# Fitting an antibody to a hydrogenase maturation protease

A glutamate sits on one of this target's helices, with a proline beside it and a tyrosine one turn away, placing a negative charge among ring-shaped side chains. The target is a hydrogenase maturation protease from Chitinibacteraceae, possibly just one domain of it, and the binder is an antibody Fv. Every structure and binding effect here comes from prediction rather than measurement.

Target sequence: MAPILFFAYGNPARGDDALGPLLADMFSAWISSQQLHTEIDVLFDFQLSPEHAYDITGRELIIFADASNTITEPCCWQIIEPCQPPTWLSHASTPAHVLWHCDTLLGNTPKLCYIISLHGYTYELGDALSASAHLALEQAHQLLQDFILCHLNQRHLKLAITAQP

Starting antibody: VH: EVQLVESGGGLVQPGGSLRLSCAASGFTISTHRMHWVRQAPGKGLEWVASIFAIFDETYYADSVKGRFTISADTSKNTAYLQMNSLRAEDTAVYYCARFRRNPTSGGDHYFAYWGQGTLVTVSS VL: DIQMTQSPSSLSASVGDRVTITCRASQSIFNALAWYQQKPGKAPKLLIYSADNLESGVPSRFSGSRSGTDFTLTISSLQPEDFATYYCQQHSYNSVTFGQGTKVEIK

The predicted pose of the binder on its target:
């Protein structure tokens, strides 16, 4: 199990929900080019559910990725905190709900949990993205790479400090 | 080790009912997603239902929704499939199956553990 | 609904042949695909998970690959014990879908 998890979710058959899996494909190619397979796992599902708490427990860093039609920027980076789901909400989960299940039932909750949201515009994705969706993917992918490289550099520095007698 | 043992199969008339059992050993059933997968004679595999008891989550294939109910009894470490309003097309070997899910291997959502199967025959 | 279209439905091959089985997803499933082997009268056995990862104890002549929504199981040199039916499978939070199967017969 890698210490970093990138978890893309969304339904490609529902227009703008395809941006998550597209970012996951781009990021996987980048992980391969950087030889980071032991550091980063990439997972996908159509929707989150409480069982995904088992995919995040014990991880150092979690990055969720989805499409959004409520943001105005091409992409948006946010910290996620645990949030108890309402009792009437079944089968559907947010990253905050999954984090709450992890904290409540499993423990070893990741201390670093983020979401990167990509702005979708219109919603019959064919063989090509709109220029706006393509821009969102490029910006999100660059932010993701920069964040990961920064995180790995910080962890390297921390390990060097803790190895001193 | 992990073992799954199905029971409760048999011959039943159309419109009848049966309850299948899957006795589990080597792990706690409530902390794993349990599945039923069936195979009609000479046909392919068809997923039927799943339960993740600790999360109170159940899911069903469209072909059985409203007729079949998956449940679990954690005190007996056993999963059940209650099959009502049975039809000829429900005739199959029914397997109990579990995902690999290993603390050292996140994202393993694939059936590494299977029971031996139990035959259900729906015939007039 | 995700459909998994598997081809061919059957094939015959000689010991030592390279065998290729294809599975196509009706929409993107990333790498969320497994391959299973089933011998007559037996439960299925997991061969490949996450599109291209070999399950422990499975011979190295088996391999998996992905190209977009097309997934391939390859047996590099067919052995007599590889006579079986092969299935692909995808998983989502609320459902599981199998391909219709490929029966491999040894000539």
């Amino acid at each position: 199990m890698a210490p970093i998890l990138f978890f893309a979710y969304g339904n490609p058959a529902r227009g703008d929900d395809a941006l998550g899996p597209l970012l996951a494909d781009m990021f996987s190619a980048w992980i391969s080019s950087q030889q980071l397979h032991t550091e980063i796992d990439v997972l996908f599902d159509f929707q989150l559910s409480p069982e995904h708490a088992y995919d995040i427990t014990g991880r150092e860093l979690i990055i969720f990725a989805d499409a959004s039609n409520t943001i105005t920027e091409p992409c948006c980076w946010q910290i996620i905190e645990p949030c108890q789901p309402p009792t009437w909400l079944s089968h559907a989960s947010t990253p905050a709900h999954v984090l709450w299940h992890c904290d409540t039932l499993l423990g070893n909750t990741p201390k670093l949990c983020y979401i990167i949201s990509l702005h979708g515009y219109t919603y019959e994705l064919g063989d090509a993205l709109s220029a706006s969706a393509h821009l969102a993917l490029e910006q999100a992918h660059q932010l993701l790479q920069d964040f990961i490289l920064c995180h790995l550099n910080q962890r390297h520095l921390k390990l060097a400090i803790t190895a001193q007698p | 080790e992990v073992q799954l043992v199905e029971s409760g199969g048999g011959l039943v008339q159309p419109g009848g009912s049966l309850r299948l059992s899957c006795a589990a050993s080597g792990f706690t059933i409530s902390t794993h997603r349990m599945h039923w997968v069936r195979q009609a004679p000479g046909k392919g595999l068809e997923w039927v239902a799943s339960i993740f008891a600790i999360f109170d989550e159940t899911y069903y294939a469209d072909s059985v929704k409203g007729r079949f109910t998956i449940s679990a009894d954690t005190s007996k470490n056993t999963a059940y499939l209650q099959m009502n309003s049975l039809r000829a097309e429900d005739t199959a070997v029914y397997y109990c199956a579990r995902f690999r899910r290993n603390p050292t291997s996140g994202g393993d959502h694939y059936f590494a553990y299977w029971g031996q199967g139990t035959l259900v025959t729906v015939s007039s | 609904d995700i459909q998994m279209t598997q081809s061919p439905s059957s094939l015959s091959a000689s010991v030592g042949d390279r065998v290729t089985i294809t599975c196509r997803a009706s929409q993107s499933i990333f790498n969320a695909l497994a391959w299973y082997q089933q011998k007559p009268g037996k439960a299925p056995k997991l061969l490949i998970y996450s599109a291209d990862n070999l399950e422990s104890g499975v011979p190295s002549r088996f391999s998996g690959s992905r190209s977009g929504t097309d997934f391939t199981l390859t047996i590099s040199s067919l052995q007599p014990e590889d006579f079986a039916t092969y299935y692909c499978q995808q998983h989502s939070y609320n459902s599981v879908t199998f391909g219709q199967g490929t029966k491999v017969e040894i000539k």

Numbering runs sequentially along each chain, not by an antibody convention. At the start, heavy-chain Arg33 and Arg101 pair with the target's Glu51, while heavy-chain Phe52 and Phe55 lie against it and the target's Tyr54. The light chain covers a second patch, around the target's Phe44 and Phe46. Each variant is built on the current lead and compared with it, beginning with this design.

## 1. Heavy-chain F52W and light-chain S28L

Q: What do larger side chains do at these two contacts?

A: F52W with S28L leaves predicted binding about the same, and the current lead stays.

Heavy-chain Phe52 rests on the target's Glu51 and Tyr54. Tryptophan keeps Glu51 but trades Tyr54 for Ser49 and Pro50. Light-chain Leu28 meets the target's Pro12, as serine did. The added bulk seems mostly to rearrange contacts.

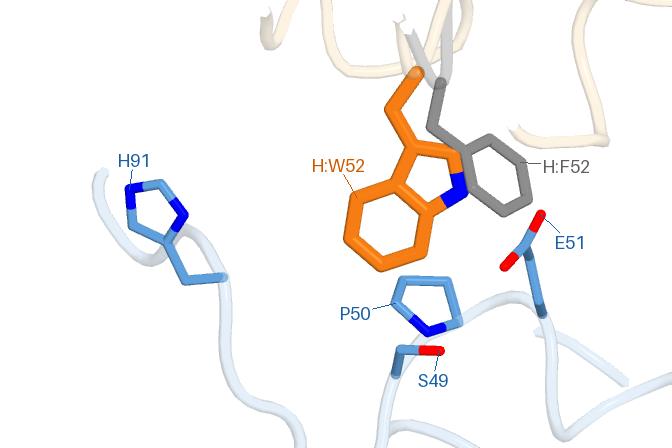
Heavy-chain F52W near the target's Ser49, Pro50 and Glu51, with the old binder overlaid on the new pose, the old side chain gray, the new one orange and target residues blue. Each close-up shows one of several predicted models, with close polar atoms joined by dashes; some don't hold up in repeat predictions, and the text doesn't count them.

## 2. Heavy-chain F55L/E57N

Q: How does CDR-H2 fare with one ring and one charge removed?

A: F55L/E57N is predicted to impair binding and is set aside.

Heavy-chain Phe55 spans the target's Pro50, Glu51, Tyr54, His101 and Leu105, whereas leucine reaches only Pro50 and His101. Heavy-chain Asn57 removes a negative charge near Glu51 and hydrogen-bonds to the backbone of the target's Ser90. That looks helpful, so the lost aromatic surface is the likelier cost.

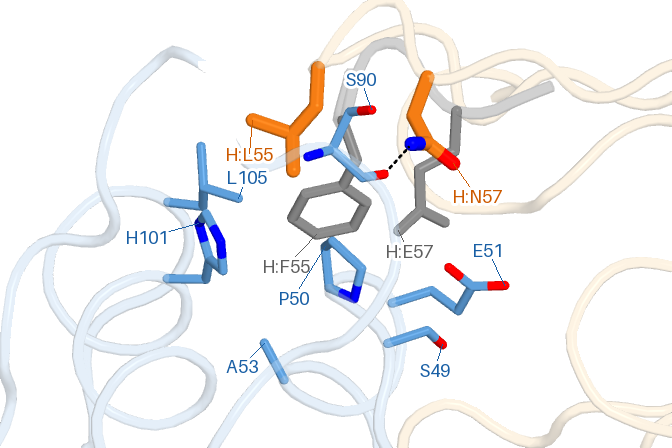
Heavy-chain F55L/E57N with the target's Pro50, Glu51, Ser90, His101 and Leu105.

## 3. Heavy-chain F55G and light-chain S92D

Q: What follows when one side chain disappears and another turns acidic?

A: F55G with S92D is a poorer predicted binder, so the current lead is kept.

Heavy-chain Gly55 has no lasting contact with the target. Light-chain Asp92 lies on the target's Phe46 as serine did, bringing a charge but finding no partner for it. Neither edit is isolated, but this result and the previous one both suggest that the Phe55 ring matters.

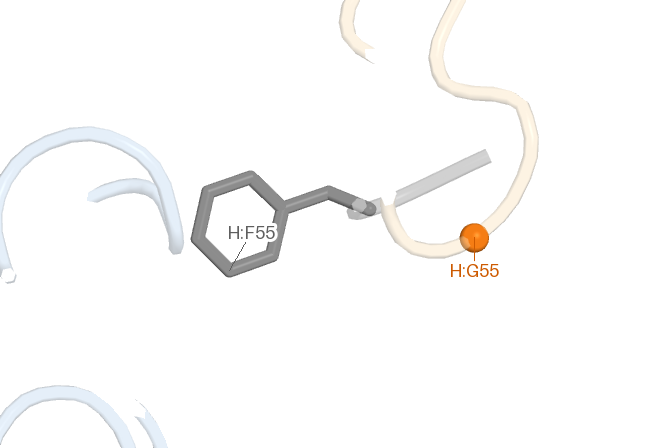
Heavy-chain F55G, with the old binder overlaid on the new pose and no target residue near enough to draw.

## 4. Heavy-chain G106M and light-chain Y93R

Q: How do long, flexible side chains behave in the two CDR3 loops?

A: G106M with Y93R is predicted to bind far more weakly and is dropped.

Heavy-chain Met106 reaches the target's Val42, where glycine hardly met the target at all. Light-chain Arg93 gives up tyrosine's hydrogen bonds to the target's Asp45 and Gln47, bonding instead to the backbone of Leu48 and His91. The contacts alone do not explain so large a fall. Losing the ring may hurt, or the heavy-chain loop may need glycine's flexibility.

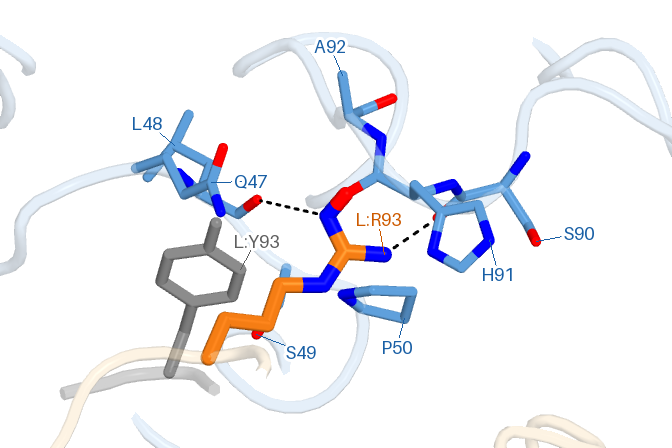
Light-chain Y93R among the target's Gln47, Leu48, Ser49 and His91.

## 5. Heavy-chain R101Y/T104M and light-chain S92L/Y93H

Q: What is the net effect of reworking both CDR3 loops?

A: R101Y/T104M with S92L/Y93H makes little predicted difference and is not carried forward.

Heavy-chain Tyr101 replaces salt bridges to the target's Glu51 and Asp55 with a hydrogen bond to Glu51, and Met104 makes a backbone bond with the target's Met1. Light-chain Leu92 spreads from the target's Phe46 onto Phe44 and Asp45, while His93 retains the backbone bond to Asp45 and still touches Gln47. Gains and losses may cancel.

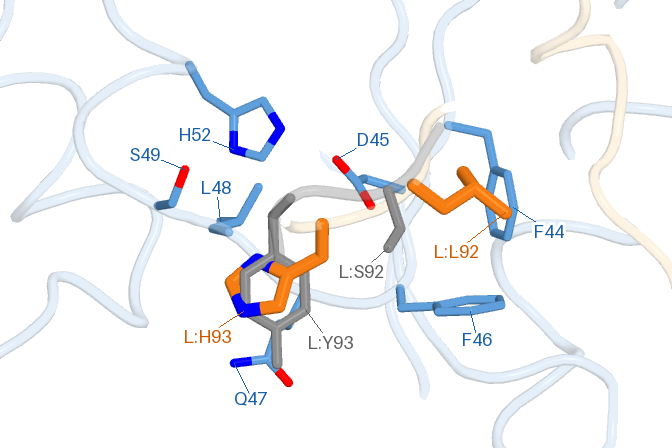
Light-chain S92L/Y93H beside the target's Phe44, Asp45, Phe46 and Gln47.

## 6. Heavy-chain T31S/E57D

Q: What does trimming a carbon from each of two side chains do?

A: T31S/E57D is predicted to improve binding and becomes the current lead.

Heavy-chain Ser31 rests against the target's Tyr54, where threonine made a backbone hydrogen bond. Heavy-chain Asp57 leaves the target's Pro50 but remains near the like charge of Glu51. These contacts offer no clear reason for the gain.

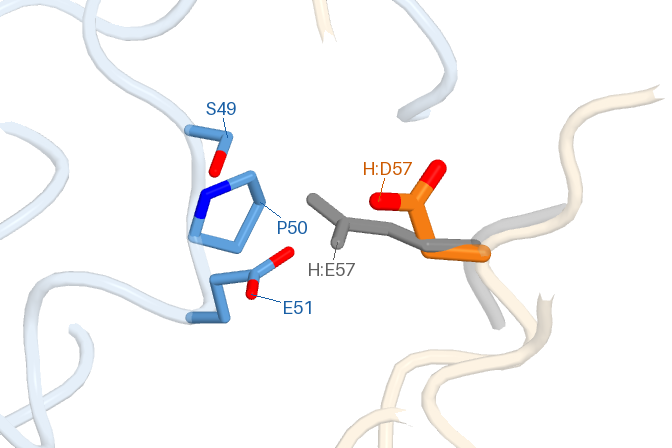
Heavy-chain E57D near the target's Ser49, Pro50 and Glu51.

## 7. Light-chain F30G/A32N

Q: How does CDR-L1 respond to a glycine and a polar amide?

A: F30G/A32N is expected to be a much weaker binder and is discarded.

In the current lead, light-chain Phe30 lies across the target's Pro12, Pro21, Asp25 and Phe44, and Ala32 also touches Phe44. Glycine and asparagine only graze this surface. Uncovering a largely nonpolar patch is a plausible cause, and neighboring hydrogen bonds vanish too, including light-chain Tyr93's to the target's Asn11.

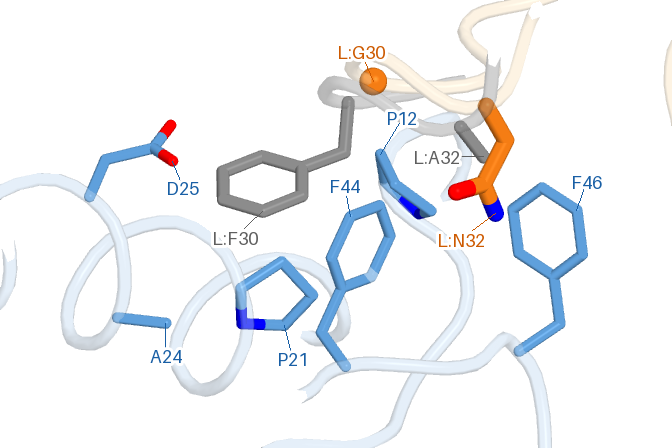
Light-chain F30G/A32N facing the target's Pro12, Pro21, Asp25 and Phe44.

## 8. Heavy-chain S31W and light-chain S28I

Q: What happens when two serines become hydrophobic?

A: S31W with S28I is far inferior by the score, leaving the current lead in place.

Heavy-chain Trp31 reaches the target's Leu105 and Leu106 instead of Tyr54. Heavy-chain Phe52 and Phe55 also lose Tyr54, suggesting that the large ring disrupts the aromatic cluster. Light-chain Ile28 keeps the target's Pro12 but loses Ala13. Since leucine at that position was tolerated in variant 1, tryptophan is the stronger suspect.

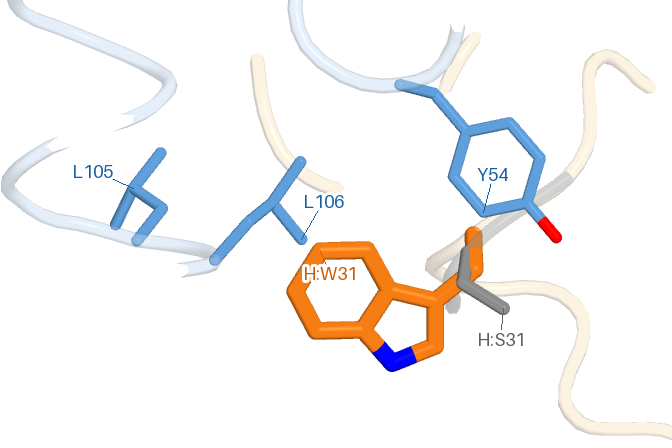
Heavy-chain S31W with the target's Tyr54, Leu105 and Leu106.

## 9. Light-chain A32T/H91K

Q: What do threonine and lysine bring to the target's strand?

A: A32T/H91K is predicted to bind more tightly and takes over as the current lead.

Light-chain His91 only brushed the target's Asp45 and Phe46. Lysine, longer and reliably positive, forms a salt bridge with Asp45. Light-chain Thr32 keeps alanine's contact with the target's Phe44. The new charge pair is an appealing explanation, though the edits are only tested together.

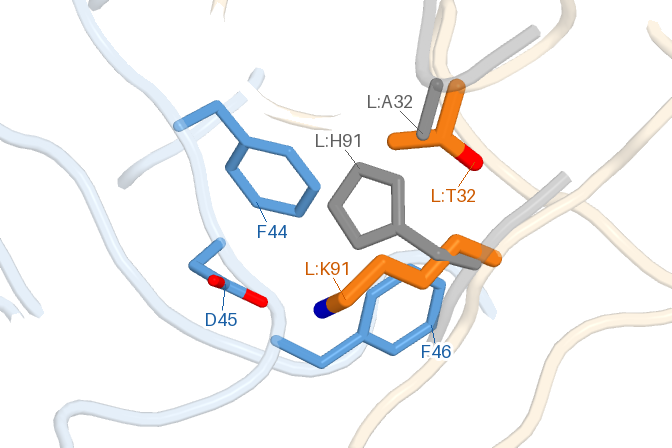
Light-chain A32T/H91K beside the target's Phe44, Asp45 and Phe46.

## 10. Heavy-chain I54S/S105L/D108N and light-chain N31R

Q: What comes of editing four positions on the fringe of the interface?

A: I54S/S105L/D108N with N31R is a better predicted binder, and all four edits enter the current lead.

Heavy-chain Ser54 hydrogen-bonds to the target's Tyr54, which isoleucine scarcely reached. Heavy-chain Leu105 settles on the target's Val42, and Asn108 removes a negative charge near the target's Asp55. Light-chain Arg31 forms a salt bridge with the target's Asp25, where asparagine had no stable contact. Each change suits its surroundings, so none can take sole credit.

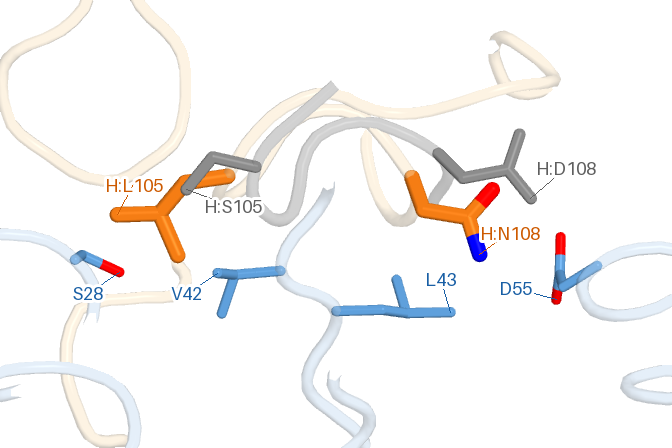
Heavy-chain S105L/D108N near the target's Val42, Leu43 and Asp55.

## 11. Heavy-chain S31T and light-chain R31N

Q: What happens when position 31 of each chain returns to its starting residue?

A: S31T with R31N is expected to be a weaker binder, so neither reversal is kept.

Heavy-chain Thr31 touches the target's Tyr54 much as serine does. Light-chain Asn31 loses the salt bridge to the target's Asp25. That is the clearer change, although threonine was also present in the lower-ranked design of variant 6's comparison and may contribute.

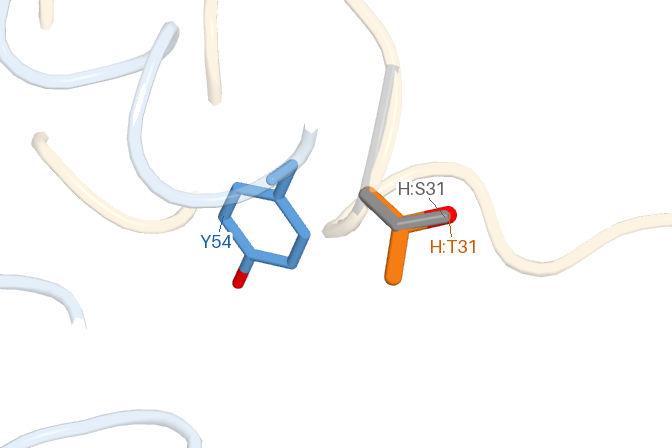
Heavy-chain S31T next to the target's Tyr54.

## 12. Heavy-chain F52Q/S54A/R101I and light-chain Y93W

Q: How does the interface take this reshuffle of rings and polar groups?

A: F52Q/S54A/R101I with Y93W is predicted to impair binding severely and goes no further.

On the heavy chain, Gln52 loses contact with the target's Tyr54, Ala54 cannot hydrogen-bond to it, and Ile101 gives up the salt bridge to Asp55. Light-chain Trp93 still covers the target's Asn11, Phe46 and Gln47 but loses the hydrogen bond to Asn11. These losses may add up.

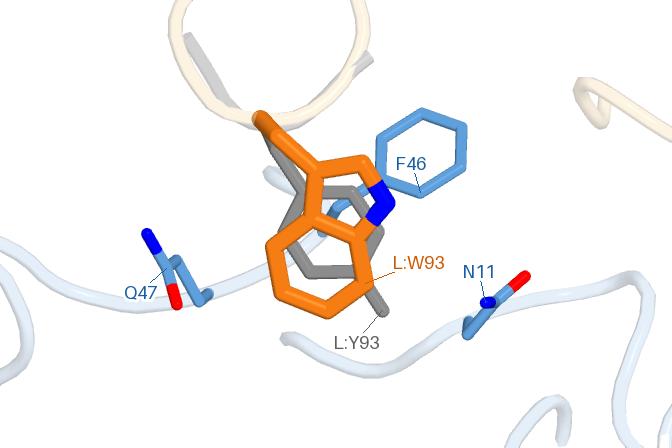
Light-chain Y93W against the target's Asn11, Phe46 and Gln47.

## 13. Heavy-chain T104G and light-chain F30L

Q: What do smaller residues do in CDR-H3 and CDR-L1?

A: T104G with F30L scores about level with the current lead, which stays.

Light-chain Leu30 holds the target's Pro12 and Pro21, trading Asp25 and Phe44 for Leu22. Heavy-chain Gly104, unlike threonine, makes a backbone bond with the target's Val42, and heavy-chain Gly107 bonds to the same strand, while His109 loses its hold there. Leucine may preserve enough nonpolar cover, or the new backbone pairing may compensate.

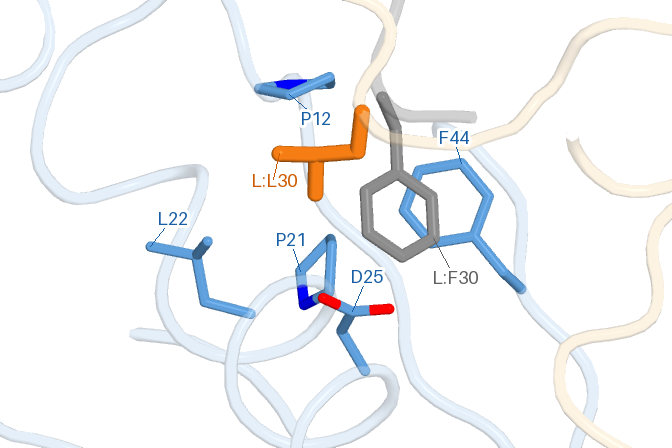
Light-chain F30L among the target's Pro12, Pro21, Leu22, Asp25 and Phe44.

## 14. Heavy-chain R33K/S54A/L105Y and light-chain S28K

Q: What changes with two lysines, an alanine and a tyrosine?

A: R33K/S54A/L105Y with S28K leaves predicted binding essentially unchanged and is not adopted.

Heavy-chain Lys33 preserves the salt bridge to the target's Glu51. Heavy-chain Ala54 loses the hydrogen bond to the target's Tyr54, while Tyr105 keeps Val42 and adds a hydrogen bond to the target's Ser28. Light-chain Lys28 touches the target's Pro12 and Ala13 as before. One polar contact may simply offset another.

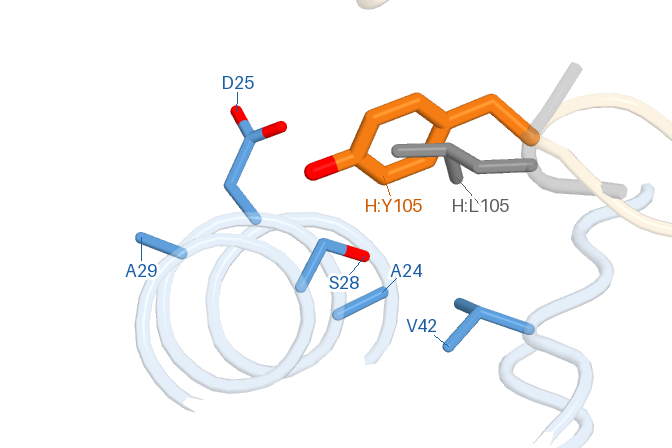
Heavy-chain L105Y near the target's Ser28 and Val42.

## What this target wants

The best design is variant 10, carrying heavy-chain T31S/I54S/E57D/S105L/D108N and light-chain N31R/A32T/H91K. It is predicted to bind far more tightly than the start, and its interface is modelled with confidence.

Final antibody: VH: EVQLVESGGGLVQPGGSLRLSCAASGFTISSHRMHWVRQAPGKGLEWVASIFASFDDTYYADSVKGRFTISADTSKNTAYLQMNSLRAEDTAVYYCARFRRNPTLGGNHYFAYWGQGTLVTVSS VL: DIQMTQSPSSLSASVGDRVTITCRASQSIFRTLAWYQQKPGKAPKLLIYSADNLESGVPSRFSGSRSGTDFTLTISSLQPEDFATYYCQQKSYNSVTFGQGTKVEIK

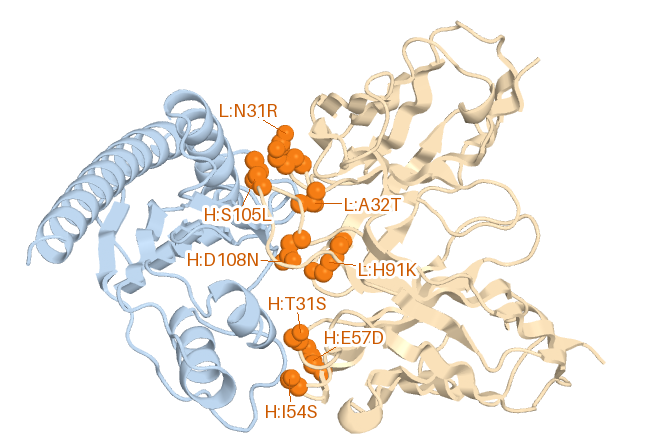
The whole final complex, with the target pale blue, the binder pale orange and side chains that differ from the start as orange spheres.

The predictions favor positive charges facing the target's acids: heavy-chain Arg33 (or lysine) at Glu51, heavy-chain Arg101 at Asp55, light-chain Arg31 at Asp25 and light-chain Lys91 at Asp45. Around the target's Tyr54, they favor aromatic rings at heavy-chain 52 and 55, with small residues at heavy-chain 31 and 54.

On the other patch, they favor phenylalanine or perhaps leucine at light-chain 30, over the target's Pro12 and Pro21, and tyrosine at light-chain 93, by Asn11, Phe46 and Gln47. Leucine or tyrosine at heavy-chain 105 covers the target's Val42.

Because edits always came in groups, these preferences are inferences. The predictions argue against shrinking heavy-chain Phe55, stripping light-chain 30 to glycine, crowding heavy-chain 31 with tryptophan, or giving up several polar contacts at once.